# Fitting a nanobody to the helical face of a carrier domain protein

The chemical problem at this site is how to cover a patch of leucine, isoleucine, valine and alanine side chains while accommodating the acidic and amide groups around it. Burying nonpolar surface is generally favorable, but a polar group that loses its water needs a new partner. The target is a carrier domain-containing protein from Micromonosporaceae, possibly represented here by just one domain, and the binder is a nanobody (VHH). Every structure and outcome below is a computational prediction, and none comes from an assay.

Target sequence: MNTVDATRANAESSLEQLVREIGRIPATDTTFGPHSELFDSGYIDSLGIVALTTYIEQQFGVAFTEEQLFDPRFVTVAGIAQIVATGAPSGPHRNRRE

Starting nanobody: EVQLVESGGGLVQAGGSLRLSCAASGSISNILVMGWYRQAPGKQRVVVASITSRGTTYYSNSVKGRFTISRDNAKNTVYLQMNSLKPEDTAVYYCWLLLWSLKSYWGQGTQVTVSS

Here is the predicted structure of the unmutated complex.
């Protein structure tokens, strides 16, 4: 077991709880899980995005820019948890190459 | 337990202004985000504006430049200043907040009616 896996698992649990709360998803709903698409499915609206990014920044110390909201991993709980666990920034090198 | 009390709604002519308030009371822990939704007759509830614990604001495109959200942290109160009101702003406005405990709360709603 490594620290990244433990951090990812903790983040995944917390983020699922958060998404279920803001999306009004009952604990008994088995169709929602860590790989469920959050935005096109209608689980999370634009205020939900603000809540997610604010929570992630303050709880896990990972700051998001608006550009990072387009990260392909930022569409599921599992993908967001991976971003949190690696602390990996996305974006600025991509802009310099464009 | 947290209660949200909205005030400031009413009837106003197009072009007018209203200021909504939403005060949170009860067993308030740290507030992560507060905001406003609205629901027009026969429509789904949609986001209007939000403000984070750090003061960052978001506005829907339909209200950007006309509405201003603000908060008074000492009073656990969020405000929505609504200027240049249009008939399409007619709706029930709901306050919403999310605590760090990951519990959320809704206000009872306040009616805003903009006449032409």
């Amino acid at each position: 077991m490594n620290t990244v896996d433990a951090t990812r698992a903790n983040a995944e649990s917390s983020l699922e709880q958060l998404v279920r709360e803001i999306g009004r998803i009952p604990a008994t709903d088995t169709t929602f899980g860590p790989h469920s698409e959050l935005f096109d499915s209608g689980y999370i609206d634009s205020l939900g995005i603000v809540a997610l990014t604010t929570y992630i920044e303050q709880q896990f110390g990972v700051a998001f820019t608006e550009e990072q909201l387009f990260d392909p991993r930022f569409v599921t709980v599992a993908g967001i948890a991976q971003i949190v666990a690696t602390g990996a920034p996305s974006g600025p090198h991509r802009n310099r190459r464009e | 337990e947290v209660q949200l009390v909205e005030s400031g709604g009413g009837l106003v002519q197009a072009g007018g202004s209203l200021r909504l308030s939403c005060a949170a009371s009860g067993s308030i822990s740290n507030i992560l985000v507060m905001g406003w939704y609205r629901q027009a007759p026969g429509k789904q509830r949609v986001v209007v504006a939000s403000i984070t614990s750090r003061g960052t604001t978001y506005y829907s495109n339909s209200v950007k430049g006309r509405f201003t959200i603000s908060r008074d942290n000492a009073k656990n109160t969020v405000y929505l200043q609504m200027n240049s009101l249009k008939p399409e702003d007619t709706a029930v406005y709901y306050c919403w907040l999310l605590l760090w405990s990951l519990k959320s709360y809704w206000g009872q709603g306040t009616q805003v009616t903009v006449s032409s």

Residues are numbered sequentially along each chain, without an antibody numbering scheme. In the starting model, the binder's CDR3 lies against target Gln17, Leu18, Glu21, Ile22 and Tyr55. CDR1 and CDR2 cover the helical stretch from target Ser46 to Gln58, while framework residues meet target Asp45 and Leu47. Each step modifies the incumbent, meaning the best design so far, and is compared with it.

## Step 1: S104P

S104P, in CDR3, is predicted to destabilize the complex severely, so the starting design stays. Binder Ser104 rests against target Glu21 and hydrogen bonds to it through both backbone and side chain. Proline has neither a hydroxyl nor an amide hydrogen to donate, which plausibly explains the damage. The variant cannot be placed reliably on the target, however, so its contacts are unknown.

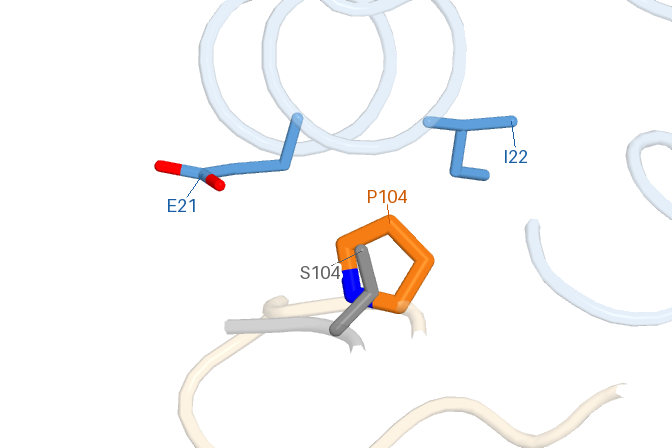
S104P near target Glu21 and Ile22, with the old side chain in gray, the new one in orange and the target's residues in blue. In every panel, a dashed line is a polar contact in that particular model; some don't hold up in repeat predictions, and the text doesn't count them.

## Step 2: G35R

With G35R, at the end of CDR1, the prediction is again a much less stable complex, and the substitution is dropped. Binder Gly35 only grazes target Leu47, and the arginine variant yields no trustworthy binding arrangement. A likely reading is that there is little room here, and that a long, charged side chain is a poor neighbor for leucine.

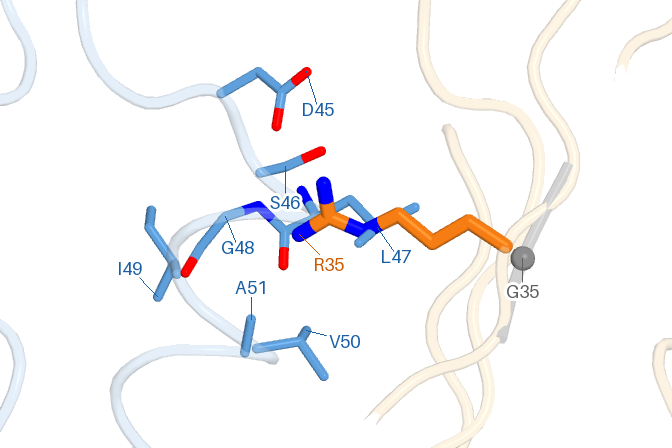
G35R, with the variant laid onto the earlier design's pose, beside target residues Asp45 through Ala51.

## Step 3: L102P

L102P, in CDR3, is predicted to stabilize the complex and becomes the incumbent. Binder Leu102 contacts target Gln17, Leu18 and Tyr55, whereas the proline in this model keeps just Gln17 and Leu18. Extra contact therefore does not explain the gain. Proline may instead restrict the loop to a suitable shape while still offering a compact nonpolar surface to target Leu18.

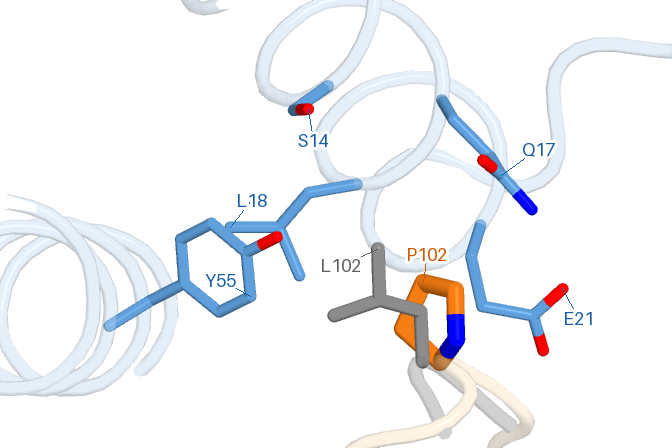
L102P among target Ser14, Gln17, Leu18, Glu21 and Tyr55.

## Step 4: P102K

Changing the same position again with P102K is predicted to destabilize the complex, so proline stays. The binder's lysine keeps the contacts with target Gln17 and Leu18, reaches Ser14 and Tyr55, and adds a hydrogen bond to Gln17. These additions apparently fail to pay for a more flexible backbone and a charged side chain near a hydrophobic patch.

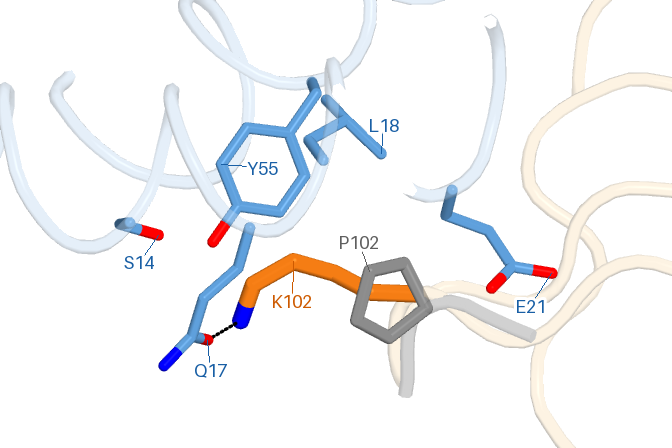
P102K with target Ser14, Gln17, Leu18, Glu21 and Tyr55.

## Step 5: S104P

S104P, now combined with binder Pro102, brings a large predicted destabilization and is discarded. This time the model can be interpreted: the new proline still touches target Glu21, but the hydrogen bonding of binder Ser104 is gone. An added contact between binder Leu32 and target Gln58 does not compensate. This supports the idea that the glutamate needs a hydrogen bond donor at this position.

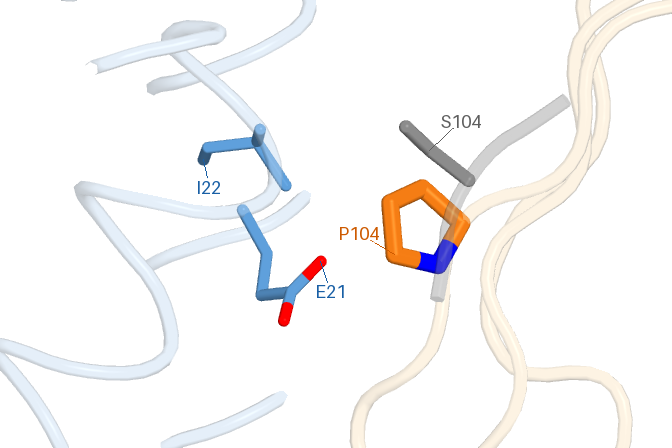
S104P beside target Glu21 and Ile22.

## Step 6: S50G/S53H

The CDR2 pair S50G/S53H is predicted to stabilize the complex, and both substitutions are carried forward. Binder Ser50 sits against target Leu47, which glycine hardly reaches. Binder Ser53 hydrogen bonds to target Gln58, while histidine here only brushes Thr54 and Gln58.

The gains appear nearby. Binder Val33 now meets target Leu47, and binder Tyr58 hydrogen bonds to target Ser46, although the salt bridge from binder Arg54 to target Glu57 is lost. Removing a hydroxyl beside the target's leucine may let the surfaces settle together better, but the effects of the two substitutions cannot be separated.

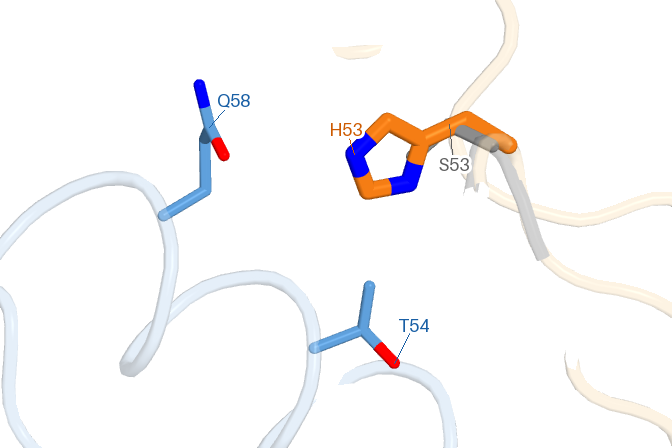
S53H near target Thr54 and Gln58.

## Step 7: W100Q

The complex is predicted to gain stability from W100Q in CDR3, making this variant the incumbent. Binder Trp100 lies across target Tyr55, Gln58 and Gln59. Glutamine gives up that packing and makes a backbone hydrogen bond to Gln59. Elsewhere, binder Leu32 gains contact with target Gln58 and the bridge from binder Arg54 to target Glu57 returns, while binder Thr52 leaves target Thr54.

This fairly polar end of the helix evidently does not need an indole. Removing that bulk may let the neighboring loops sit more comfortably.

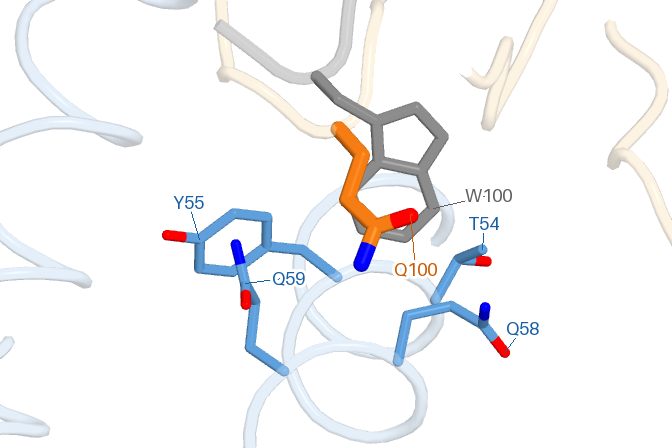
W100Q with target Thr54, Tyr55, Gln58 and Gln59.

## Step 8: S104D

S104D leaves the predicted stability about where it was, and serine is retained. Like the serine, binder Asp104 keeps a backbone hydrogen bond to target Glu21. It trades the side-chain hydrogen bond for a salt bridge with target Arg24, but also places a negative charge near Glu21. It touches target Ile22, which binder Trp96 and Leu98 no longer do.

The gains and losses seem to cancel. Since aspartate is tolerated and proline is not, the backbone interaction probably matters more than the serine hydroxyl.

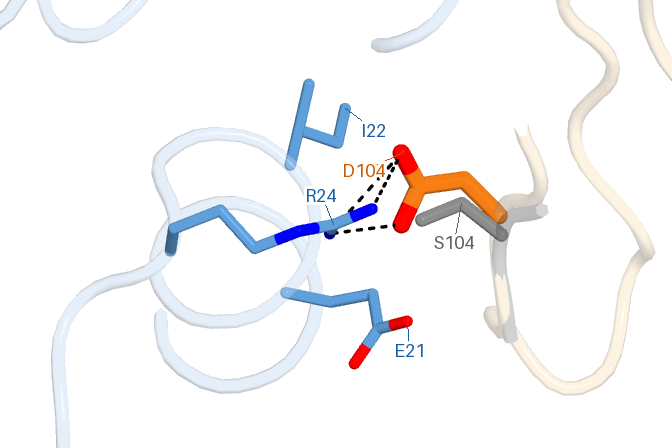
S104D with target Glu21, Ile22 and Arg24.

## Step 9: P102F

Predicted stability falls with P102F, and the incumbent holds. In the current model, binder Pro102 touches target Gln17, Leu18 and Tyr55. Phenylalanine keeps these and adds Ser14. Binder Thr52 regains target Thr54 and binder Gln100 hydrogen bonds to target Gln58, but binder Leu32 loses that glutamine and binder Trp96 loses target Ile22.

Leucine, lysine and phenylalanine all fare worse than proline here, which suggests that compactness or backbone restraint counts for more than reach.

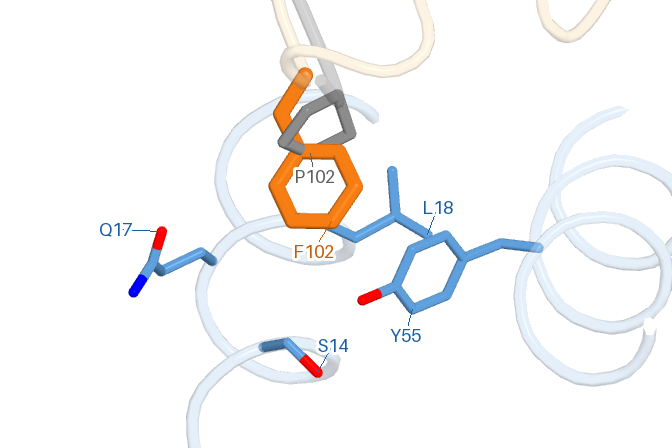
P102F against target Ser14, Gln17, Leu18 and Tyr55.

## Step 10: G50Y/Q100K

Together, G50Y/Q100K are predicted to destabilize the complex greatly, and neither is kept. Binder Tyr50 presses against target Leu47 and Val50, where glycine made almost no contact. Binder Lys100 loses the backbone hydrogen bond to target Gln59 and only skims that end of the helix.

Other interactions disappear too: binder Val33 with target Ala51, binder Val47 with target Asp45, and the hydrogen bond from binder Tyr58 to target Ser46. That pattern would fit a tyrosine wedging the surfaces apart, though the lysine may share responsibility.

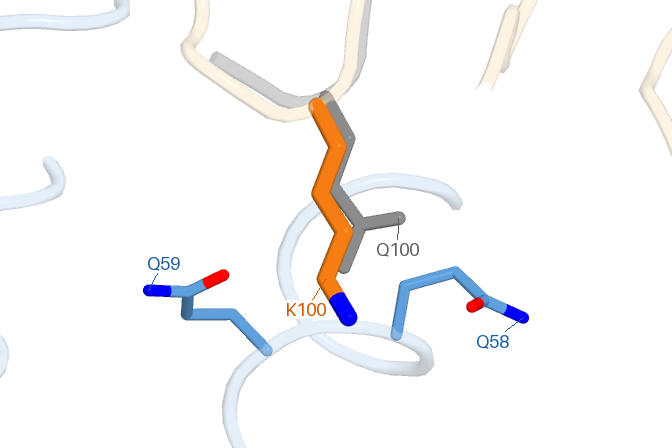
Q100K near target Gln58 and Gln59.

## Step 11: V33F/Y58F

A large predicted destabilization also follows V33F/Y58F, so the incumbent is unchanged. In CDR1, binder Val33 contacts target Ala51 and Thr54, while phenylalanine shifts to Leu47, Val50 and Ala51. In CDR2, binder Phe58 keeps target Val50 but loses Ser46, having no hydroxyl for the hydrogen bond. Binder Thr52 picks up target Thr54, and binder Trp96 moves from target Leu47 to Ala51.

The ring at position 33 may be crowding the tryptophan off its partner, but this step cannot assign the loss to either substitution.

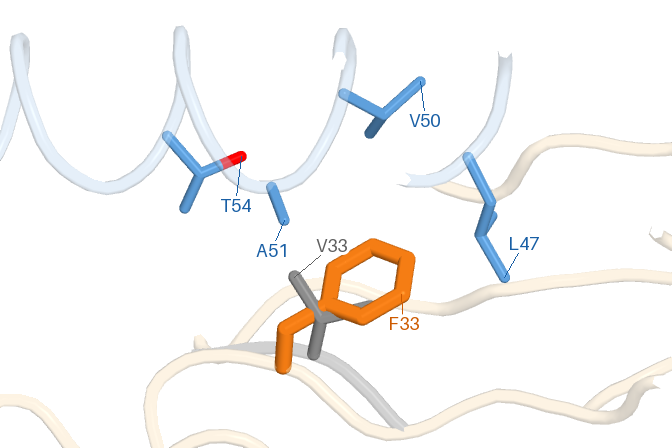
V33F with target Leu47, Val50, Ala51 and Thr54.

## Step 12: I31V/Q100F

I31V/Q100F has little net effect on predicted stability and is not adopted. Binder position 31, in CDR1, makes no persistent target contact as isoleucine or valine. Binder Phe100 exchanges the backbone hydrogen bond to target Gln59 for packing against Tyr55, Gln58 and Gln59.

Binder Thr52 and Tyr58 gain contact with target Thr54 and Leu47, respectively, while binder Leu32, Val47 and Pro102 lose target Gln58, Asp45 and Gln17. This looks like an even trade, and suggests that position 100 can accept an aromatic ring smaller than tryptophan's.

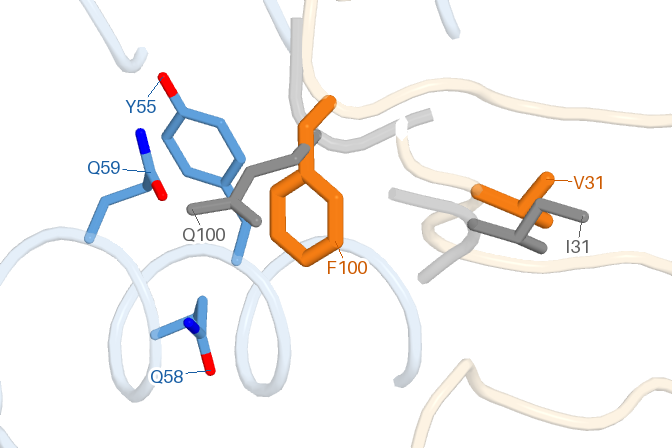
Q100F and I31V, shown with target Tyr55, Gln58 and Gln59.

## Step 13: S101L

S101L, in CDR3, is predicted to be essentially neutral, and serine stays. At this binder position, both side chains make only glancing contact with target Gln17. Added hydrophobicity presumably offers little when there is no surface to bury it against.

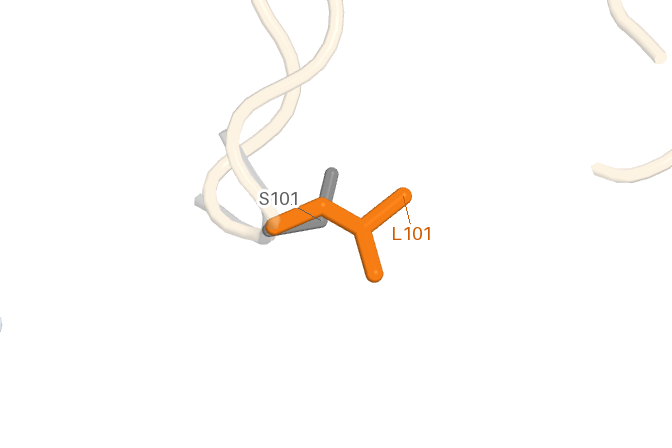
S101L, with no target residue close enough to be drawn.

## Step 14: G50R/R54Y

The CDR2 pair G50R/R54Y is predicted to destabilize the complex sharply and is set aside. The variant has no dependable binding geometry, so only the old contacts can guide an explanation. Binder Gly50 lies just beside target Leu47, where arginine would add bulk and charge. Tyrosine cannot reproduce the salt bridge from binder Arg54 to target Glu57. Either could hurt, although both variants with a large residue at binder position 50 fare badly.

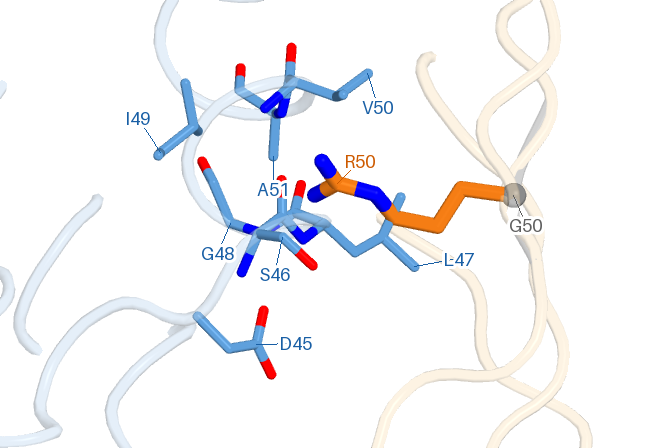
G50R, with the variant laid onto the earlier design's pose, beside target residues Asp45 through Ala51.

## Step 15: Y58R

Predicted stability hardly moves with Y58R, and tyrosine remains. Binder Tyr58 hydrogen bonds to target Ser46 and lies against both Ser46 and Val50. Arginine keeps only the Val50 contact, perhaps through the aliphatic part of its side chain. The hydrogen bond to the target's serine therefore appears dispensable.

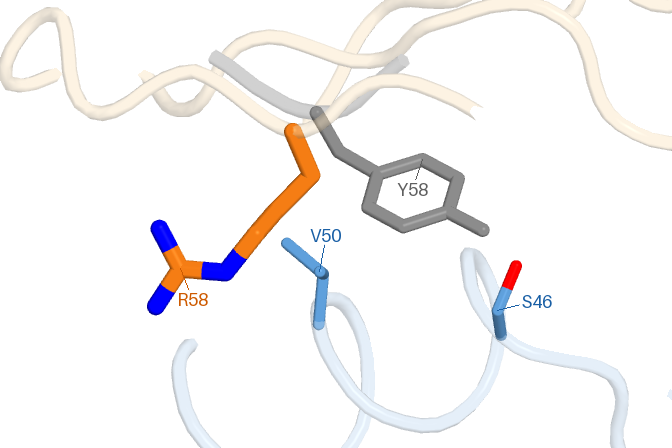
Y58R near target Ser46 and Val50.

## Step 16: L32F

L32F, in CDR1, is predicted to destabilize the complex, so leucine is kept. Binder Leu32 nestles among target Thr54, Tyr55 and Gln58, while phenylalanine retains Tyr55 and Gln58 but loses Thr54. A branched aliphatic side chain probably follows this helical surface better than a flat, rigid ring.

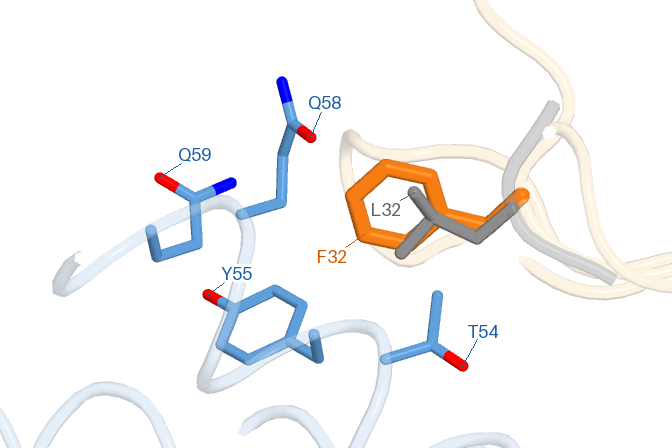
L32F with target Thr54, Tyr55, Gln58 and Gln59.

## Step 17: Y58F/Q100T

Y58F/Q100T is predicted neither to stabilize nor to destabilize the complex appreciably, and the incumbent stands. Binder Phe58 still lies against target Ser46 and Val50, without the hydrogen bond. Binder Thr100 loses the backbone hydrogen bond to target Gln59 and has only slight contact with Tyr55, Gln58 and Gln59.

Neither bond seems essential. The tolerance of Y58F here also points toward V33F as the likelier problem in step 11, although V33F is never tested alone.

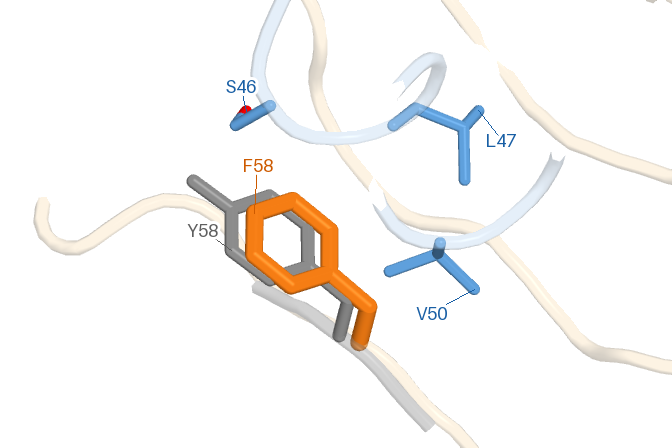
Y58F with target Ser46, Leu47 and Val50.

## What this target wants from a binder

The best design overall comes from step 7 and carries S50G/S53H/W100Q/L102P. Its complex is predicted to be far more stable than the starting one, and its interface is modelled with confidence.

Final nanobody: EVQLVESGGGLVQAGGSLRLSCAASGSISNILVMGWYRQAPGKQRVVVAGITHRGTTYYSNSVKGRFTISRDNAKNTVYLQMNSLKPEDTAVYYCWLLLQSPKSYWGQGTQVTVSS

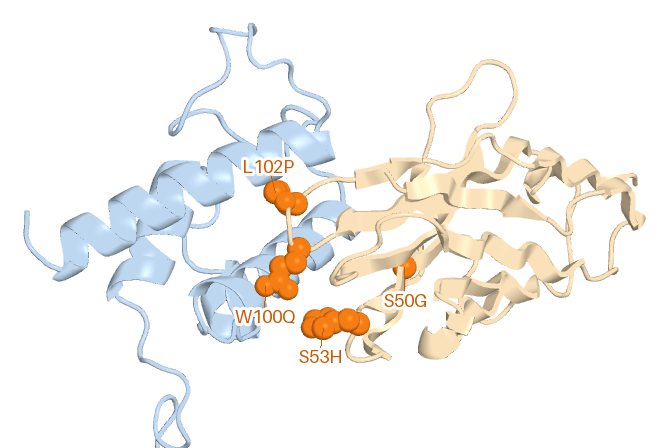
The whole final complex, with the target in pale blue, the binder in pale orange and the side chains that differ from the start as orange spheres.

The predictions favor close coverage of the hydrophobic center without added bulk. Binder Trp96 and Leu98 together cover target Leu18, Ile22 and Leu47, while framework Tyr37 and Val47 meet target Asp45 and Leu47, with the tyrosine hydrogen bonding to the aspartate. These binder positions are never varied, so their importance is inferred from contacts alone. Along the target's Ala51 to Gln58 stretch, the models favor aliphatic residues, with binder Leu32 and, less certainly, Val33. Compact proline is preferred at binder position 102, against target Gln17, Leu18 and Tyr55.

At the polar rim, the clearest predicted need is a backbone at binder position 104 that can hydrogen bond to target Glu21. Binder Arg54 pairs with target Glu57, and binder His53 hydrogen bonds to target Gln58 in the final model, though neither contribution is isolated. Binder positions 58, 100 and 101 are more permissive, with glutamine preferred to tryptophan at 100.

The predictions argue against proline at binder position 104, arginine at 35, phenylalanine at 32, and lysine or phenylalanine at 102. On the weaker evidence of paired substitutions, they also favor keeping large side chains out of binder positions 33 and 50, close to target Leu47.